Reshaping a minibinder against an HxlR-family regulator

The starting design is a 93-residue helical minibinder that rests its first helix, fourth helix and tail against the target, a bacterial DNA-binding transcriptional regulator of the HxlR family. All structures and binding effects described here are computed, and none is measured.

Target: MEVKSKRFDDMVRQIQEYGGCPVSAALKVFGGKWKPLLLYFISVDVNRFGQLQRMMPGCSKRMMTTQLRELERDGLIDRKVFAEVPPKVIYTLTEKGESLRPLFRALSKWGREQVLVKAAPKRPV

Starting design: DDDDDDEERQERIREFGKALVRIYFTLAENKDELSEGEKRRLIREFRETAEQLIENVKDESLRRELEEELERLRRNPGDPPSRQSLLAFMIAI

Predicted structure:
Amino acid sequence: MEVKSKRFDDMVRQIQEYGGCPVSAALKVFGGKWKPLLLYFISVDVNRFGQLQRMMPGCSKRMMTTQLRELERDGLIDRKVFAEVPPKVIYTLTEKGESLRPLFRALSKWGREQVLVKAAPKRPV
Amino acid sequence: DDDDDDEERQERIREFGKALVRIYFTLAENKDELSEGEKRRLIREFRETAEQLIENVKDESLRRELEEELERLRRNPGDPPSRQSLLAFMIAI
Repeated sequence: MEVKSKRFDDMVRQIQEYGGCPVSAALKVFGGKWKPLLLYFISVDVNRFGQLQRMMPGCSKRMMTTQLRELERDGLIDRKVFAEVPPKVIYTLTEKGESLRPLFRALSKWGREQVLVKAAPKRPV
Repeated sequence: DDDDDDEERQERIREFGKALVRIYFTLAENKDELSEGEKRRLIREFRETAEQLIENVKDESLRRELEEELERLRRNPGDPPSRQSLLAFMIAI
């Protein structure tokens, strides 16, 4: 029974589609300008569309709608609709979305130490 | 072992962060319904919650930056927290 062998070959094909590395595959799911920020805000209960807009004024309504739909499609967030007038919509992290917390902490630390410090205005060229 | 202590500390930071978010949106979404006394209490609560968050930050450089932000809030005690102030404290999360 070679189920493991077929699964491995399928994974190798998928990795090549994403540029040949599992890191690239992960970044296609949650990377970019807006998805990390949306996941971050939702993780601390900034979870209604209007609240997200307030925290992300550079992200257009149309762009935010698209980004949230993609996050939901990829299984990182759930969209819950409550029967009210007007309807109340809340976004929450899924278990898959929650699994990103240690990764985002590491990325945030790296960004603070390696990117934001380097951008300090006193560093000459 | 250090990972377990870090997880508990990170959870505390996250819970304080959620409290800051709640206070911020309470102020932002209820301007006409809050009395001046209620606004002042919420603004003070924001500062106190931010102080508790800072106490849990181990990164010395980050802690110093957040303490500077808390000082800015203390110098303007009648001003509701801005989006930028909330974002500054959320860096710790």

Along the binder's first helix, Gln10 and Arg14 meet the target's Arg105 and Arg101, Lys18 and Val21 lie against its Val44 to Val46 stretch, and Tyr24 and Phe25 reach its Arg54. The binder's Phe25, Leu86 and Leu87 gather around target Met55, while the tail covers target Tyr40. Each round mutates the incumbent, the best binder design so far, and is compared with it.

What do Ala28→Asp in the first helix and Arg72→Tyr in the third do?

Prediction: The design is a better predicted binder and becomes the incumbent, carrying both mutations forward. Ala28 only grazes target Arg54, whereas Asp28 forms a salt bridge with it. Tyr72 meets target Arg123, where the arginine had no stable partner. Elsewhere, the binder's Glu11 and Arg14 gain salt bridges to target Arg101 and Glu98. Charge pairing plausibly helps, though neither mutation is tested alone.

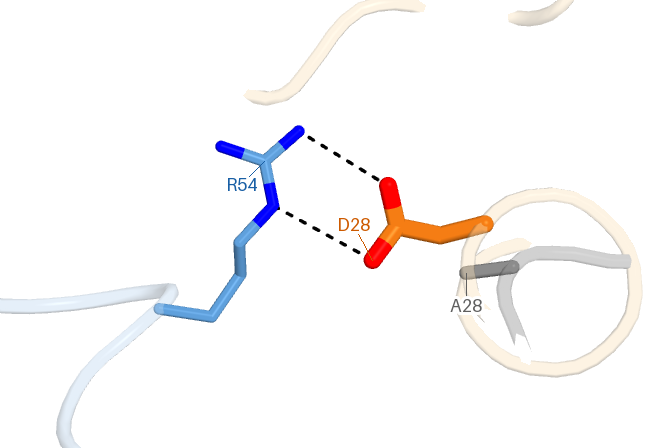
Ala28→Asp beside target Arg54, with the old side chain gray, the new one orange and target residues blue. The close-ups each come from a single predicted structure, whose polar contacts are dashed; a bond that most other predictions lack is treated as absent in the text.

How do Phe25→Met and Glu29→Leu, a turn apart on the first helix, fare?

Prediction: This variant is less likely to bind, by the model. Met25 keeps the ring's contacts with target Gln51 and Met55 but loses Val46 and Arg54. Leu29 leans on target Arg54, yet cannot reproduce glutamate's salt bridge to Arg48 or hydrogen bond to Gln51. Either loss could matter.

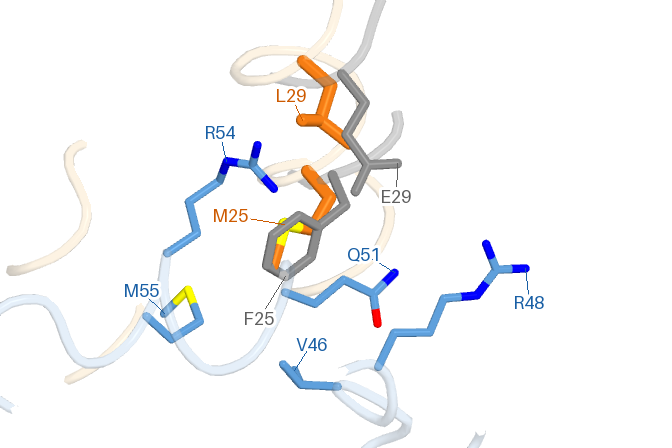
Phe25→Met and Glu29→Leu with target Val46, Arg48, Gln51, Arg54 and Met55.

What about Arg75→Gly in the third helix, with Gln84→Phe, Leu86→Met and Leu87→Ala in the fourth?

Prediction: The result is a poorer predicted binder. Position 75 stays clear of the target, and Phe84 settles against target Arg123 and Pro124. But Met86 hardly reaches target Met55, and alanine is too short to keep Leu87's hold on Phe41 and Met55. Uncovering that hydrophobic patch probably outweighs the new contacts.

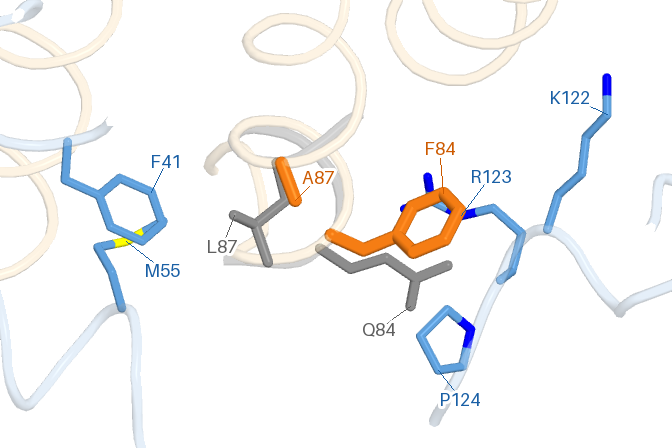
Gln84→Phe and Leu87→Ala with target Phe41, Met55, Arg123 and Pro124.

What comes of Arg14→Leu, Glu29→Arg, Leu87→Val and, in the tail, Met90→Arg?

Prediction: The design is far less likely to bind, by the model. Leu14 gives up arginine's bonds to target Glu98 and the Ser43 backbone. Arg29 faces target Arg48 with a like charge where there was a salt bridge. Val87 only brushes target Phe41, and Arg90 keeps target Tyr40 but exchanges Phe41 and Val44 for Leu37. The blame cannot be divided among them.

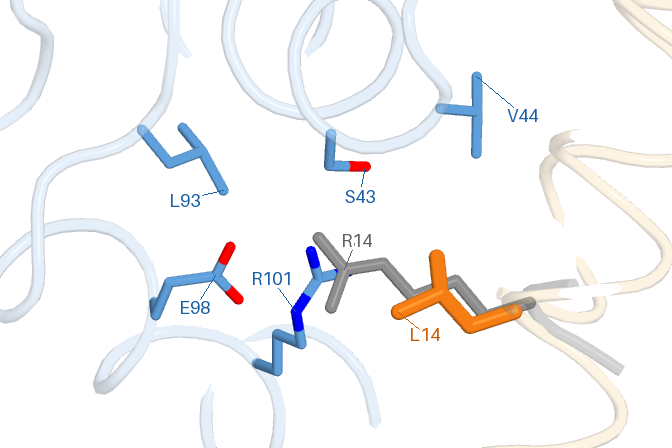
Arg14→Leu with target Ser43, Glu98 and Arg101.

How does the first helix take Glu11→Arg and Val21→Arg?

Prediction: It yields a much poorer predicted binder. Arg11 loses glutamate's salt bridge to target Arg101. Arg21 hydrogen-bonds to the backbone of target Val44 but abandons valine's contact with Val46. Extra positive charge likely sits badly on this arginine-rich face.

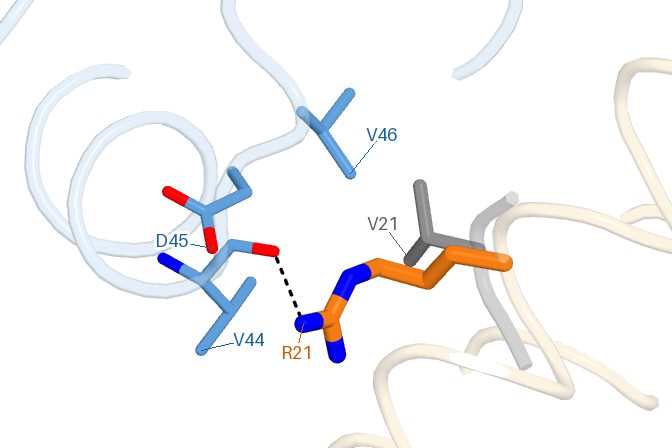
Val21→Arg with target Val44, Asp45 and Val46.

Do Ser61→Arg and Arg75→Glu in the third helix make a difference?

Prediction: The variant is about as likely to bind, by the model, and the incumbent stays. Neither position engages the target steadily before or after, which may be why even a charge reversal is tolerated.

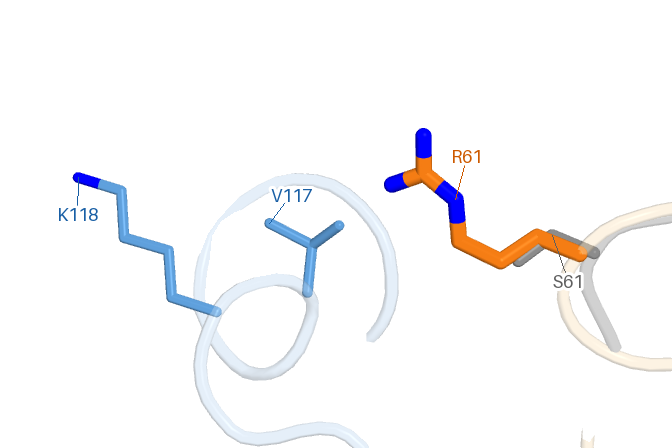
Ser61→Arg with target Val117 and Lys118.

What happens with Gln10→Leu, Arg14→His and Gly17→Gln in the first helix, plus Ala92→Pro in the tail?

Prediction: This is a better predicted binder, and all four mutations pass into the new incumbent. Leu10 lies against target Arg105, as glutamine did. His14 gives up the salt bridge to target Glu98 but keeps the Ser43 backbone bond, and it hydrogen-bonds to Arg101 where arginine brought a like charge.

The other two positions previously had no stable contact. Gln17 now hydrogen-bonds to target Tyr40 and touches Val44, while Pro92 nestles against target Tyr40 and Ser108, with a backbone hydrogen bond to the serine. Filling unused space may contribute, but the credit belongs to the group.

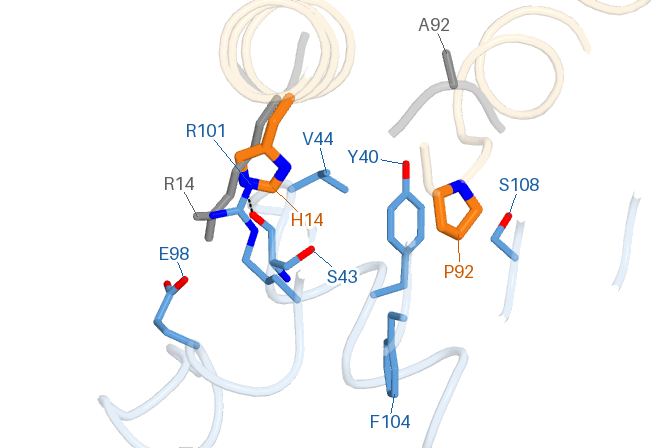
Arg14→His and Ala92→Pro with target Tyr40, Ser43, Glu98, Arg101 and Ser108.

Where do Lys18→Tyr, Tyr24→Trp, Phe25→Gln and Glu29→Asp leave the design?

Prediction: It is far less likely to bind, by the model, which cannot place it reliably on the target. In the incumbent, these first-helix residues span target Val44, Asp45, Val46, Arg48, Gln51, Arg54 and Met55. Changing them together presumably disrupts that fit, but there are no trustworthy new contacts to interpret.

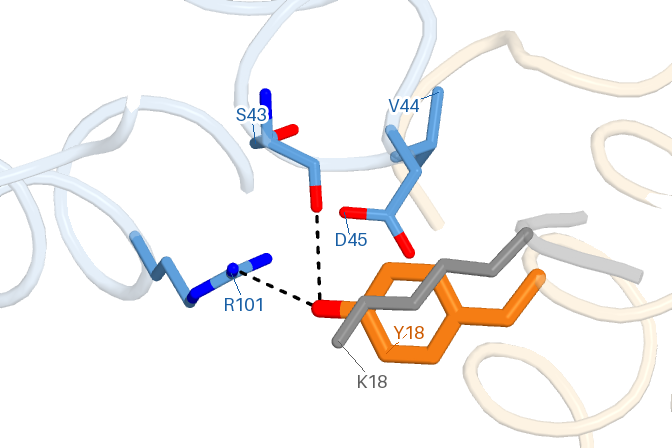
Lys18→Tyr with target Ser43, Val44, Asp45 and Arg101.

What follows from Leu10→Val, His14→Arg, Leu62→Val and Arg83→Val, spread over three helices?

Prediction: The design is a comparable predicted binder and is not adopted. Val10 and Val62 keep the leucines' contacts with target Arg105 and Arg112. Arg14 recovers the salt bridge to target Glu98, along with the like charge near Arg101. Val83 sheds both a backbone hydrogen bond and a like charge at target Arg54. These trades may cancel, and histidine at 14 does not appear essential.

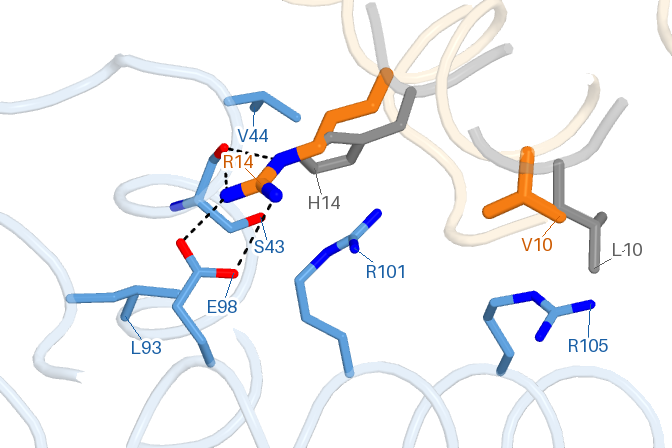
His14→Arg and Leu10→Val with target Ser43, Glu98, Arg101 and Arg105.

What is the effect of Arg75→Ala in the third helix and Ile91→Gln in the tail?

Prediction: Binding becomes less likely, by the model. Position 75 remains out of contact, and both side chains at 91 merely skim target Tyr40 and Arg112. The binder's Tyr24 loses its hydrogen bond to target Arg54, but the mutated residues' own contacts do not explain the decline.

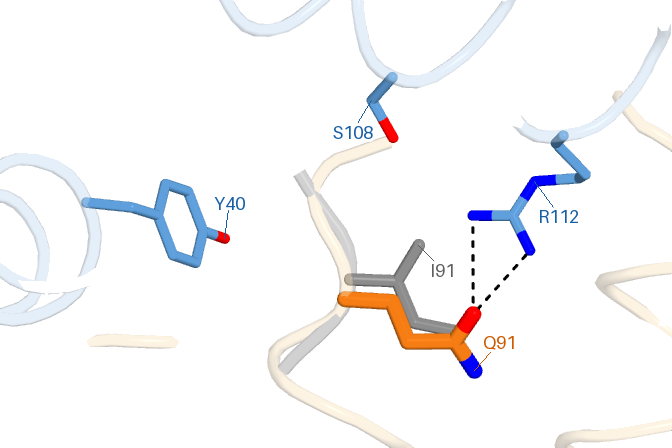
Ile91→Gln with target Tyr40, Ser108 and Arg112.

How does the combination of Leu10→Glu, Glu65→Asp, Leu87→Tyr and Ile93→Gln compare?

Prediction: It makes a poorer predicted binder. Glu10 adds a salt bridge to target Arg105, and Tyr87 keeps leucine's contacts with target Phe41 and Met55. Gln93 stays marginal at the tail's tip, while the third helix lets go of target Arg112 at both Asp65 and Leu62. The cause is unclear, but an added salt bridge evidently guarantees nothing.

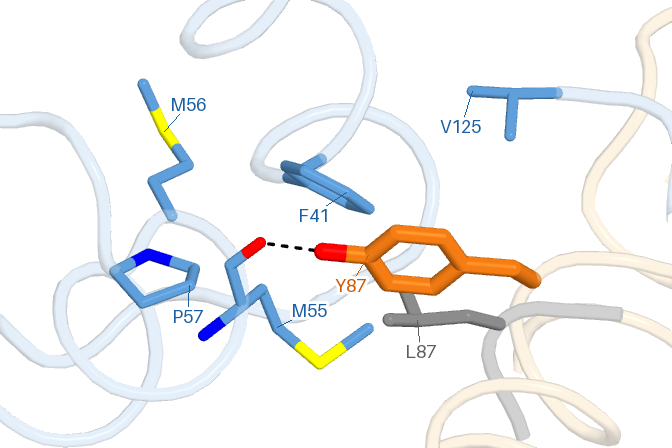
Leu87→Tyr with target Phe41, Met55 and Pro57.

What about Lys31→Arg, in the loop after the first helix, together with Ser61→Lys?

Prediction: The predicted binding is essentially unchanged, so the incumbent remains. Position 31 keeps its charge and has no steady target partner, and Lys61 only grazes target Val117. Both appear peripheral.

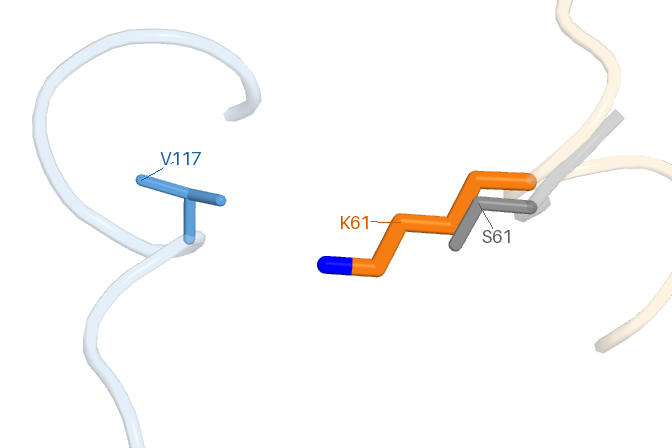
Ser61→Lys beside target Val117.

What does shortening two third-helix acids, Glu65→Asp and Glu68→Asp, do?

Prediction: A poorer predicted binder results. Position 65 loses a faint touch on target Arg112, and 68 has no steady contact either way. The interface explains little here. Aspartate suits helices less well than glutamate, so the cost may lie within the binder.

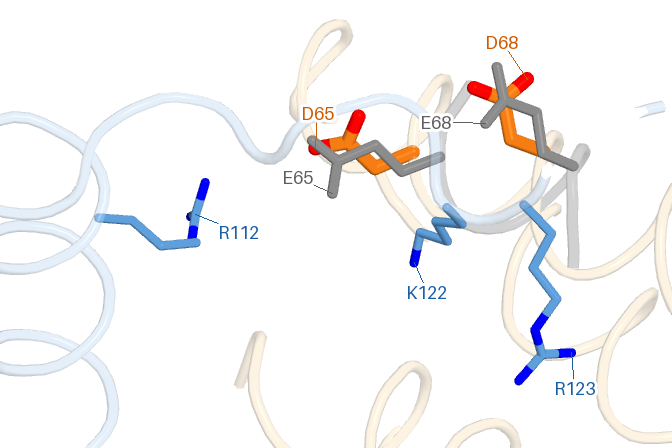
Glu65→Asp and Glu68→Asp with target Arg112, Lys122 and Arg123.

How do Glu7→Gln and Glu11→Tyr, early in the first helix, play out?

Prediction: By the model, the design is less likely to bind. The glutamates form salt bridges with target Arg105 and Arg101, respectively, and neither neutral replacement finds a stable partner. This suggests that negative charge here is useful.

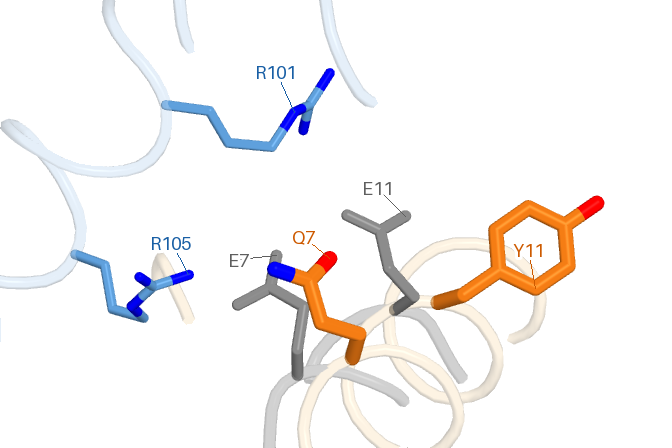
Glu7→Gln and Glu11→Tyr with target Arg101 and Arg105.

What if Phe25→Met is paired with Leu86→Phe?

Prediction: The pair gives a poorer predicted binder. Met25 still reaches target Val46, Gln51 and Met55, and Phe86 still meets Met55. However, the binder's Leu87 slips off target Met55 and its Tyr24 loses the bond to Arg54. Moving the ring between helices may unsettle the packing around it.

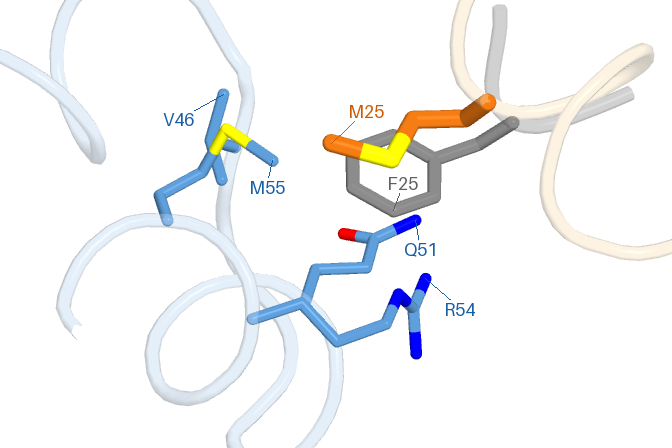
Phe25→Met with target Val46, Gln51, Arg54 and Met55.

How does the design respond to Glu11→Leu and Gln17→Trp?

Prediction: It becomes a far poorer predicted binder. Leu11 cannot form the salt bridge to target Arg101. Trp17 lies against target Tyr40 and Val44 but lacks glutamine's hydrogen bond to the tyrosine, and the binder's Val21 loses touch with Val44. Hydrophobic bulk seems a poor substitute for these polar pairings.

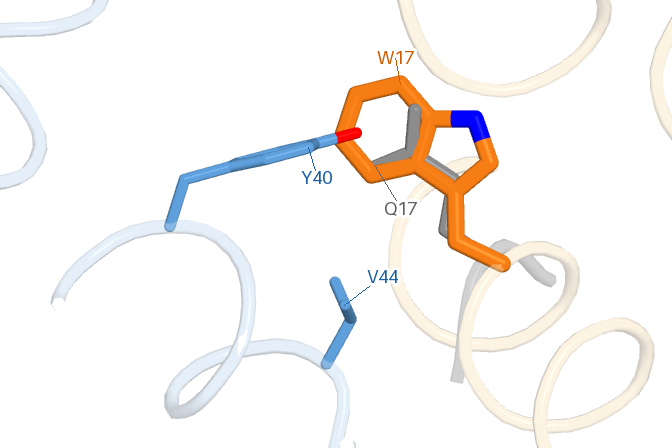
Gln17→Trp with target Tyr40 and Val44.

What do Lys18→Phe and Phe25→Tyr bring to the first helix?

Prediction: The model makes this variant much less likely to bind. Both replacements keep their target neighbours, and Tyr25 adds a hydrogen bond to the Gln51 backbone. Yet Phe18 removes a positive charge beside target Asp45, and the binder's Glu11 and His14 lose their bonds to target Arg101 and Ser43. The helix may be sitting differently.

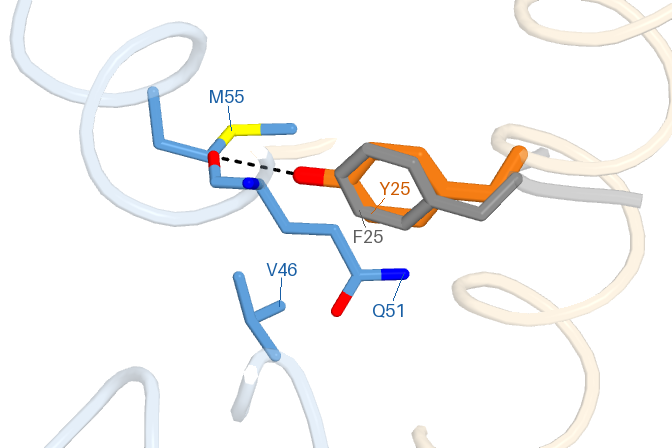
Phe25→Tyr with target Val46, Gln51 and Met55.

And Phe25→Ala combined with Glu65→Asp?

Prediction: This is a much poorer predicted binder. Ala25 loses target Val46 and Met55 and scarcely reaches Gln51, while the binder's Tyr24 and Arg83 lose hydrogen bonds to target Arg54. Asp65 trades one faint contact for another. The missing ring is the likelier main cause, although Asp65 also appears in other weakened designs.

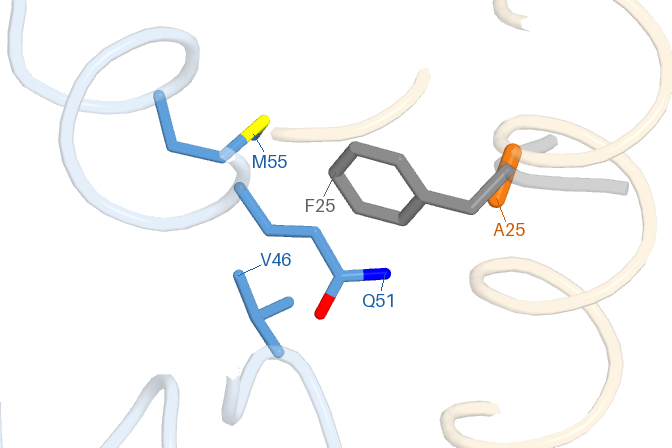
Phe25→Ala with target Val46, Gln51 and Met55.

The best design overall carries Gln10→Leu, Arg14→His, Gly17→Gln, Ala28→Asp, Arg72→Tyr and Ala92→Pro. It is a far better predicted binder than the start, and its interface is modelled with confidence.

Final design: DDDDDDEERLERIHEFQKALVRIYFTLDENKDELSEGEKRRLIREFRETAEQLIENVKDESLRRELEEELEYLRRNPGDPPSRQSLLAFMIPI

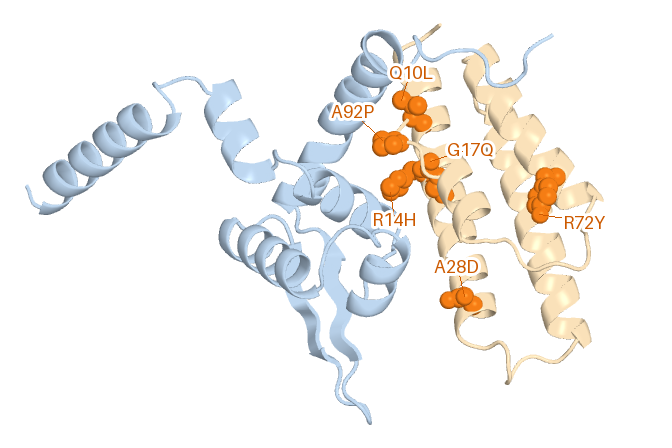
The whole final complex, with the target pale blue, the binder pale orange and the side chains that differ from the start as orange spheres.

Because the mutations come in groups, the lessons are inferences. The predictions favor a hydrophobic centre, with the binder's Phe25 against target Val46, Gln51 and Met55, Val21 against Val44 and Val46, and Leu86 and Leu87 covering the Met55 and Phe41 patch. Around it they favor acids facing the target's arginines: Glu7 to Arg105, Glu11 to Arg101, Asp28 to Arg54 and Glu29 to Arg48.

The favored binder also keeps Lys18 beside target Asp45 and hydrogen-bonding side chains at 14, 17 and 24, for target Ser43, Tyr40 and Arg54. Met90 and Pro92 cover target Tyr40, and leucine or valine serves at 10 and 62. Binder positions 31 and 61 look tolerant. The predictions argue against replacing Phe25, shrinking Leu87, removing or reversing the interface acids, putting aromatics at 17 or 18, and shortening the third helix's glutamates to aspartate.